# Editing a nanobody against a Branchiostoma RING-type protein

The target was a RING-type domain-containing protein from the lancelet Branchiostoma, possibly just one domain of it. The binder was a nanobody, and both chains are numbered sequentially here.

Target sequence: MREDIYKDLECDYLAQVEDVLEHSSPKRHQGKQLQAIMTTFERENLTCCVHLGVFEKNPRLLPCLHHLCDDCLTALMRNSITFRCPLCMKKYMVPWKGVEAFNQDPRLMSLRNKLKQAMNRNRTTLRQLLNSALLPWV

Starting nanobody: QVQLVESGGGLVRPGGSLRLSCAASGSTFSIYFMGWYRQAPGKQRELVARILRGGSTYYADSVKGRFTISRDNAKNAVYLQMNSLKPEDTAVYYCNADLLFNDDADYWGQGTQVTVSS

Backbone model:
């Protein structure tokens, strides 16, 4: 279920980026449109729901499949033998290893990197074409 | 202290809609995590939807796509829009406010009855 969501999210955001790159006129507005896509992606997908900051590292994945940053997860586990997911309120025992008992999930930050690469594609592709075309003639 | 008052419950036919409201008074509303729970006769109270102070939302699988939680911090209110209602949605619905890290700041309304029946 969560895996299908990541594929759908990837397709949706990459399509938005491609649409701006192909149809943005005048070109001055392209940068603002691309930045708005990235800002929305970070707000919706890379923002910790507790402290409201963008994740600085890969977030921790709870068994309920919700994400938290290390600091908020640590704070939830302080001074109790149990804690609850802030979103679904599912209850967990505090593990002996603390936050390290929960896997870091790299998928959302990896998708952010894919979006950044897609946003730079036109510029990189043009440079590659120019370099390639000039080399055979020298 | 926070006081919560629910309204908008009632009798509706299957497929119908209702909008529940929760009016909050007292402390600063915007800092609270808000939720709707429901309890059917003979069952345990269950989380239906939750909206965190930053606007992030959660829905139980049984209501996804049919229910929408929202909040209006200027009016100190939380809403639950319930569409495509089913007999299984019949319950007393409770508004909840909490601060997550402070067990003493866990407040509940009195409940409002929702009945979905032919």
């Amino acid at each position: 279920m969560r895996e299908d969501i990541y594929k759908d999210l990837e397709c949706d955001y990459l399509a938005q980026v491609e649409d701006v790159l192909e149809h943005s006129s005048p070109k001055r507005h392209q940068g603002k449109q691309l930045q708005a896509i990235m800002t929305t992606f970070e707000r919706e997908n890379l923002t910790c729901c507790v402290h409201l900051g963008v994740f600085e590292k890969n977030p921790r994945l709870l068994p309920c499949l919700h994400h938290l940053c290390d600091d908020c997860l640590t704070a939830l586990m302080r001074n109790s033998i149990t804690f609850r997911c802030p979103l679904c309120m599912k209850k967990y025992m505090v593990p002996w290893k603390g936050v390290e008992a929960f896997n870091q999930d790299p998928r959302l930050m990896s998708l952010r990197n894919k979006l950044k690469q897609a946003m730079n594609r036109n510029r990189t592709t043009l440079r590659q074409l120019l370099n390639s075309a000039l080399l055979p003639w020298v | 202290q926070v006081q919560l008052v629910e309204s908008g419950g009632g009798l509706v036919r299957p497929g119908g809609s209702l909008r529940l409201s929760c009016a909050a008074s007292g402390s600063t509303f915007s800092i609270y995590f808000m939720g709707w729970y429901r309890q059917a006769p003979g069952k345990q109270r269950e989380l239906v939807a939750r909206i965190l102070r930053g606007g992030s939302t959660y829905y139980a699988d049984s209501v996804k796509g049919r229910f929408t939680i929202s909040r209006d911090n200027a009016k100190n209110a939380v809403y639950l829009q319930m569409n495509s209602l089913k007999p299984e949605d019949t319950a007393v619905y409770y508004c909840n406010a909490d601060l997550l890290f402070n067990d003493d700041a866990d407040y509940w309304g009195q409940g409002t009855q929702v009945t979905v029946s032919s």

The site was mostly loop, including the target's Cys49 to Leu52 and Pro86 to Cys88, with His66 and Met89 in strands and Ala75 and Leu76 in a helix. The nanobody met it through CDR2, CDR3 and framework residue Leu47. All structures and effects on binding described here were computed, not measured. Each variant was made from, and compared with, the best design so far, called the template.

Variant 1. Y58I/L100F changed the nanobody's Tyr58, which lay against the target's His66, Leu87 and Cys88, and its Leu100, which touched target Leu76 and Pro86. Predicted binding was sharply reduced, and the model could not place the nanobody reliably. Losing a flat ring at 58 or adding bulk at 100 could each have been responsible.

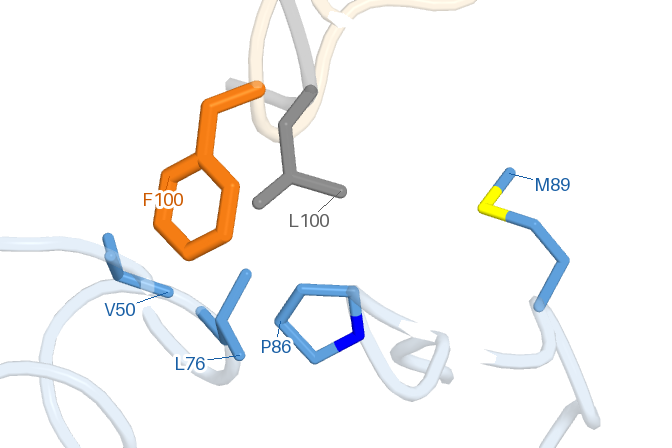
L100F laid onto the template's pose near target Val50, Leu76, Pro86 and Met89, with the old side chain gray, the new one orange and target residues blue. Here and below, any dashes link polar atoms that lie close in one sampled model; the text follows the consensus of the predictions, so the two can differ.

Variant 2. T57P/L100F paired the same CDR3 edit with proline at Thr57, which only grazed target Leu87. The modelled interaction got much weaker, with no dependable pose. Phe100 was now a repeat suspect, though proline could also have distorted the CDR2 backbone.

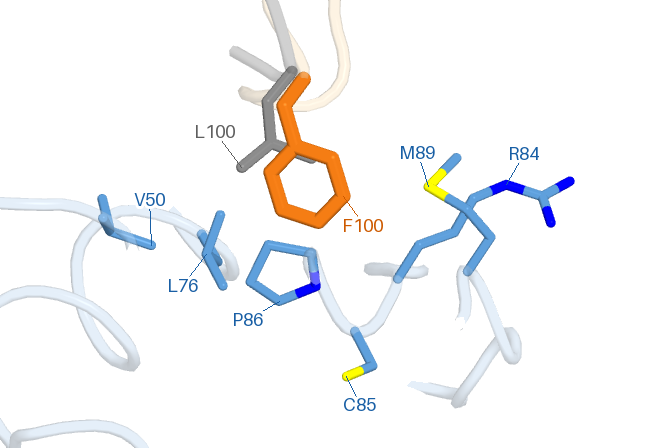
L100F among target Val50, Leu76, Pro86 and Met89.

Variant 3. F33W/L52Y enlarged the nanobody's Phe33, at the fringe of target Pro86, and its Leu52, nestled against target Cys49, Pro86 and Leu87. This was predicted to be very harmful, and the binding mode became uncertain. Two larger rings may have crowded the Pro86 loop.

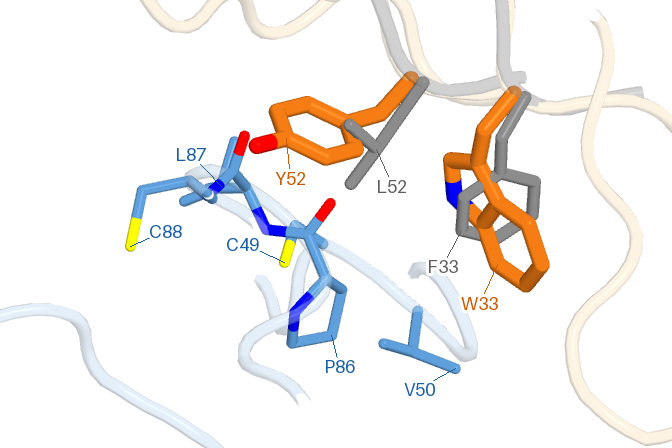
F33W/L52Y laid onto the template's pose beside target Cys49, Pro86 and Leu87.

Variant 4. R50K/G54R replaced Arg50, which hydrogen-bonded to the backbone of target Pro86 and touched Met89, and Gly54, which brushed the target's Leu52. By the model, the variant was far less likely to bind, and no clear pose emerged. Lysine keeps the charge but lacks arginine's reach and spread of hydrogen-bond donors, while the CDR2 turn may have needed glycine's flexibility.

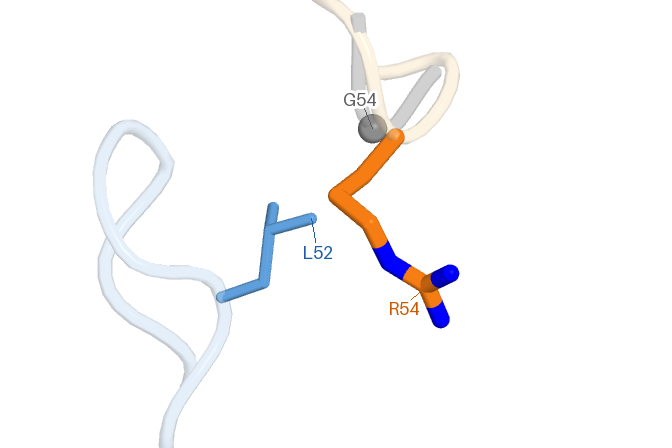
G54R laid onto the template's pose near the target's Leu52.

Variant 5. L52I/Y58W altered both nanobody residues resting on target Leu87, with Leu52 also reaching Cys49 and Pro86, and Tyr58 reaching His66 and Cys88. Predicted binding fell steeply, leaving no trustworthy complex. Both edits kept the general chemistry, so shape may have been the problem.

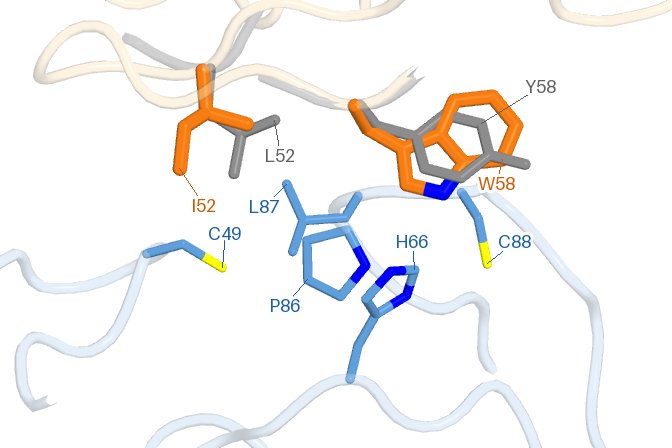
L52I/Y58W laid onto the template's pose around target Cys49, His66, Pro86, Leu87 and Cys88.

Variant 6. R53Y alone changed a CDR2 arginine that made only glancing contact with target Val50. The edit was predicted to be strongly harmful in this template, and the pose became unreliable. So light a contact did not explain so large a loss.

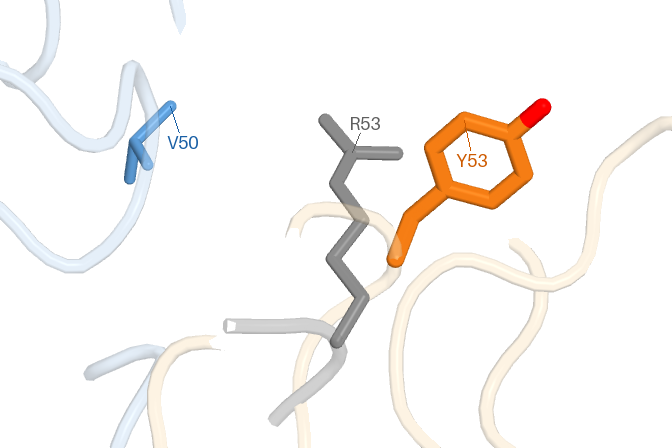
R53Y next to target Val50.

Variant 7. T28P put proline in CDR1, where Thr28 had no lasting contact with the target. Predicted binding was essentially unchanged, and the template stayed. Pro28 also remained clear of the target, which probably explained the indifference.

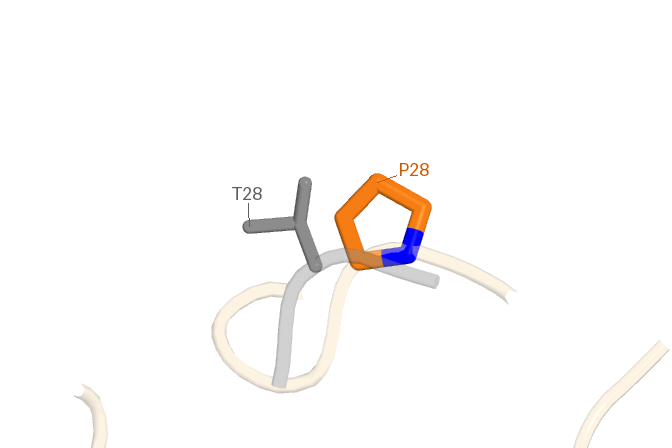
T28P, with no target residue close enough to draw.

Variant 8. Y58F removed the hydroxyl from the ring lying against target His66, Leu87 and Cys88. It was predicted to be harmless but no real gain, so it was not kept. Phe58 held the same partners, suggesting that the hydroxyl was dispensable. Elsewhere, Arg50 settled against target Pro86, and Arg53 hydrogen-bonded to the backbone of target Val50.

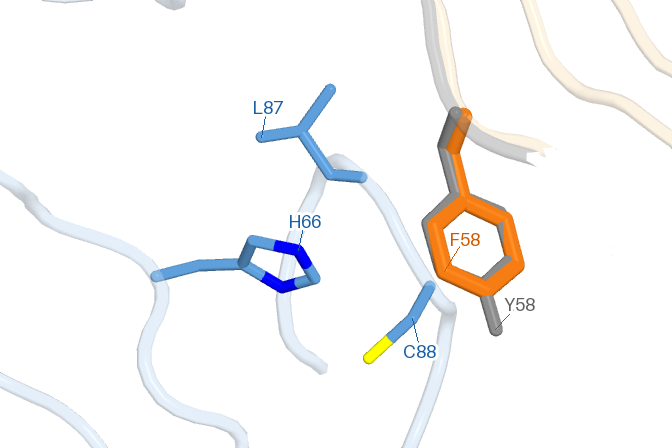
Y58F against target His66, Leu87 and Cys88.

Variant 9. L52V/Y58S shrank the nanobody's Leu52 and Tyr58, which together covered target Cys49, His66 and Pro86 to Cys88. The modelled interaction weakened drastically, with no settled pose. The shorter side chains probably left much of this nonpolar patch uncovered.

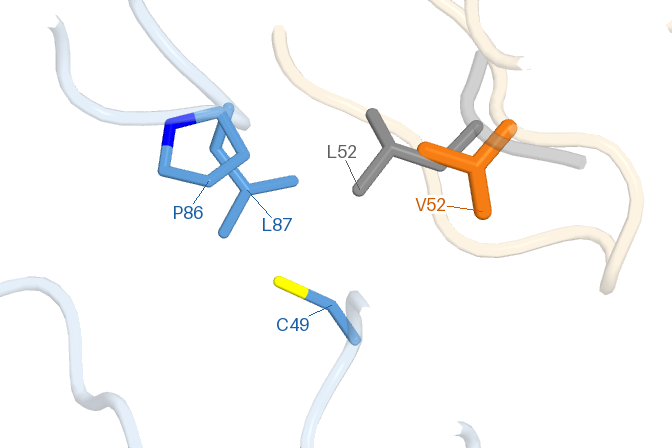
L52V laid onto the template's pose near target Cys49, Pro86 and Leu87.

Variant 10. R50F/F101Y changed Arg50, the hydrogen-bond partner of target Pro86, and Phe101, which sat against target Val50, Ala75 and Leu76. The model found binding much less likely and offered no firm placement. Phenylalanine cannot make arginine's side-chain hydrogen bond, and a hydroxyl at 101 may have suited its greasy surroundings poorly.

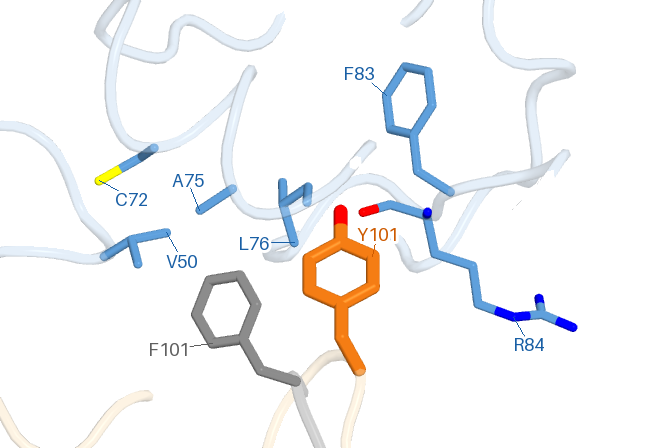
F101Y laid onto the template's pose near target Val50, Ala75 and Leu76.

Variant 11. R53Q/Y58M replaced Arg53, at the edge of target Val50, and the Tyr58 ring on target His66, Leu87 and Cys88. Predicted binding dropped heavily, and the pose was in doubt. Flexible methionine may be a poor substitute for a flat ring, but editing position 53 alone had already produced a similar loss.

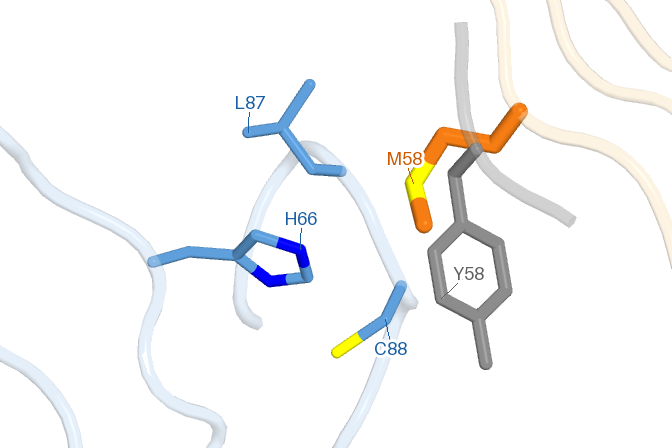
Y58M beside target His66, Leu87 and Cys88.

Variant 12. L52M/G54V edited the nanobody's Leu52, on target Cys49, Pro86 and Leu87, and its Gly54, just within reach of the target's Leu52. The pair was predicted to be severely harmful and gave no convincing complex. Branched valine could have strained the turn, or methionine could have fitted less snugly than leucine.

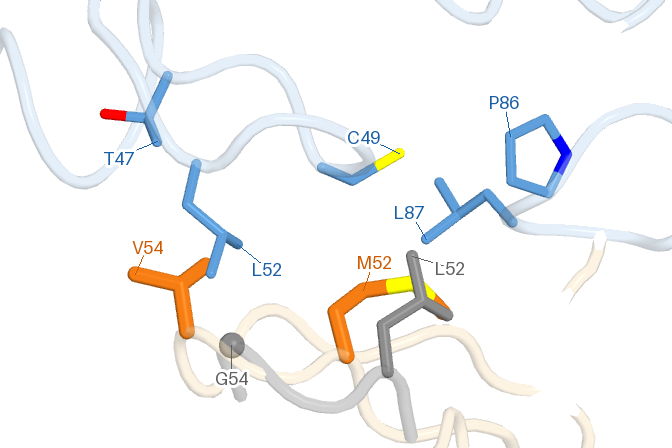
L52M/G54V near target Cys49, Leu52, Pro86 and Leu87.

Variant 13. F33L/F101G removed two rings, one skimming target Pro86 and the other lodged against target Val50, Ala75 and Leu76. The modelled interaction became far weaker, and the nanobody found no reliable position. Deleting the side chain at 101 seemed the likelier cause, since it had made much more contact.

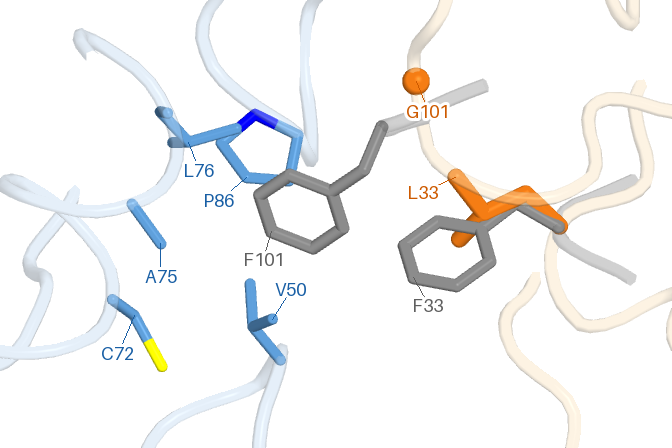
F33L/F101G laid onto the template's pose near target Val50, Ala75, Leu76 and Pro86.

Variant 14. M34F/S56R changed Met34, which had no regular target contact, and Ser56, which lightly touched target Cys49 and Leu87. Predicted binding improved, and this became the template. Arg56 lay against Leu87, Leu100 gained contact with target Val50, and Phe34 stayed out of the interface. Arginine's long carbon chain may have covered surface that serine could hardly reach, although Phe34 could have helped from within the fold.

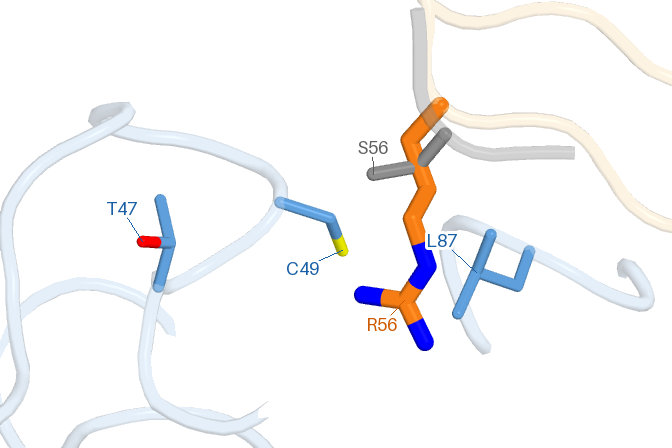
S56R beside target Thr47, Cys49 and Leu87.

Variant 15. L100I/D103K edited Leu100, now touching target Val50, Leu76 and Pro86, and Asp103, which had no consistent partner. By the model, binding was about as likely as before, so the template stood. Ile100 kept Leu76 and Pro86 but lost Val50, while Lys103 merely brushed target Ser80 and Thr82. Position 100 appeared to tolerate another aliphatic side chain of the same size.

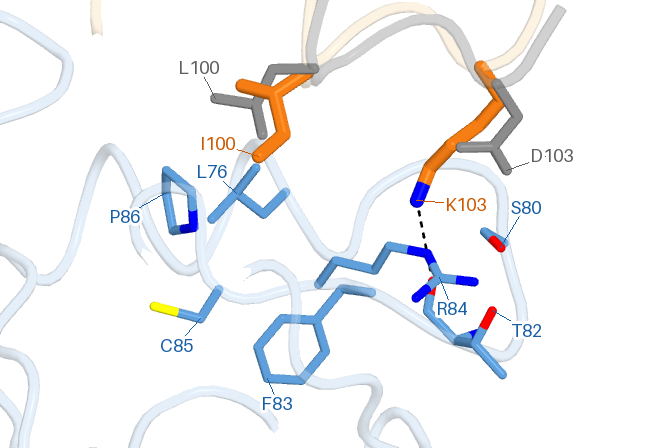
L100I/D103K near target Leu76, Ser80, Thr82 and Pro86.

Variant 16. I31K/R53Y changed Ile31 and Arg53, neither of which held a stable target contact in this template. The pair was predicted to be helpful and was carried forward. Tyr53 hydrogen-bonded to the backbone of target Val50 and leaned on the target's Val50 and Leu52. Arg50 gained a hydrogen bond to the backbone of target Leu87, while Lys31 made no steady contact. Since R53Y alone had been very harmful in the earlier prediction, any benefit from it presumably depended on Lys31, Phe34 or Arg56.

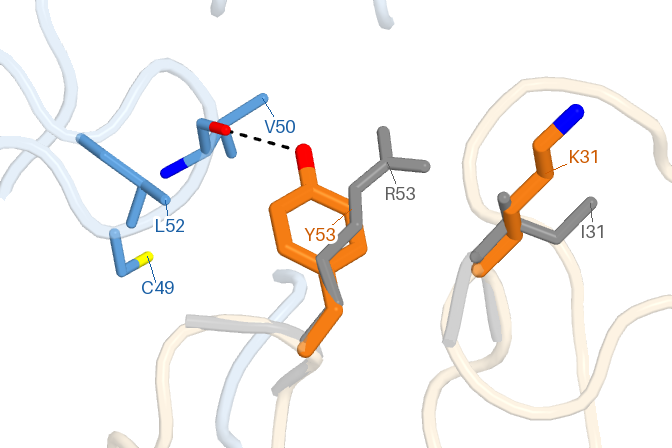
I31K/R53Y with target Cys49, Val50 and Leu52.

Variant 17. L52I/Y53E replaced the nanobody's Leu52, on target Cys49, Pro86 and Leu87, and the new Tyr53, on the target's Val50 and Leu52. The modelled interaction got weaker, and the edits were dropped. Ile52 lost Pro86, Glu53 kept only the target's Leu52, and Arg56 lost a contact it had with target Cys49. Isoleucine's earlier branch point may have shortened its reach, and glutamate normally cannot donate the hydrogen bond that tyrosine had made.

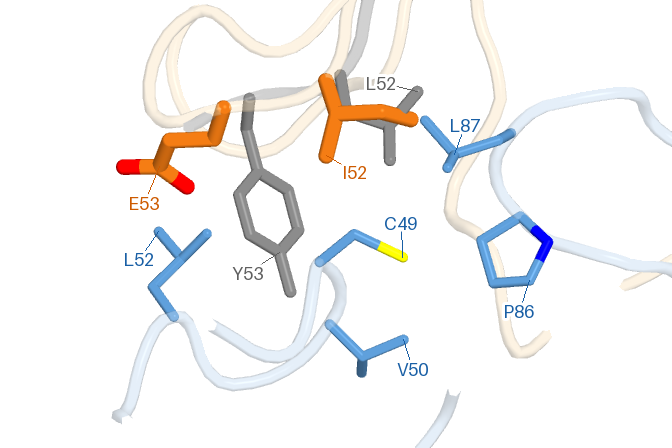
L52I/Y53E among target Cys49, Val50, Leu52, Pro86 and Leu87.

Variant 18. F33N swapped the ring at the margin of target Pro86 for a small polar side chain. Predicted binding was improved, making this the new template. Asn33 had no steady target contact, but Phe101 reached target Arg78, and Asp103 formed a salt bridge with it. In exchange, Arg50 lost its hydrogen bond to Leu87, Tyr53 its nonpolar contact with Val50, and Leu100 its contact with Leu76. Removing the ring may have let CDR3 shift toward Arg78.

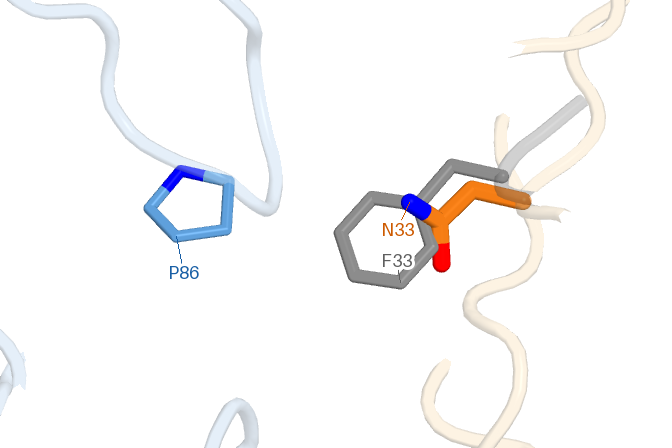
F33N near target Pro86.

That variant was the best overall, carrying I31K/F33N/M34F/R53Y/S56R. Its modelled interface was confident, and its predicted binding was far better than that of the starting design.

Final nanobody: QVQLVESGGGLVRPGGSLRLSCAASGSTFSKYNFGWYRQAPGKQRELVARILYGGRTYYADSVKGRFTISRDNAKNAVYLQMNSLKPEDTAVYYCNADLLFNDDADYWGQGTQVTVSS

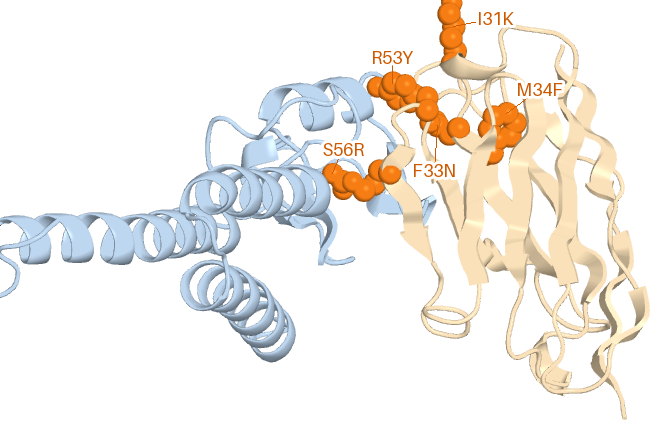
The final complex, with the target pale blue, the nanobody pale orange and side chains that differ from the start as orange spheres.

The predictions favored a binder that covers the target's Pro86 to Met89 stretch with well-fitted side chains. That meant leucines at nanobody positions 47 and 52, tyrosine or phenylalanine at 58, and Arg50 bonding to the Pro86 backbone. Alongside, Tyr53 and Arg56 combined nonpolar contact with hydrogen bonds to the backbones of target Val50 and Thr47, respectively. In CDR3, the predictions favored leucine or isoleucine at 100 and Phe101 against target Val50, Ala75 and Leu76. With small, polar Asn33 in place, Asp103 could pair with target Arg78.

The models argued against replacing Arg50, Leu52, Gly54 or Phe101, putting phenylalanine at 100, or straying from tyrosine and phenylalanine at 58. Those warnings came from paired edits, so the blame for any one remains uncertain. They also cautioned against adding Tyr53 on its own, since it was favored only in the company of other edits.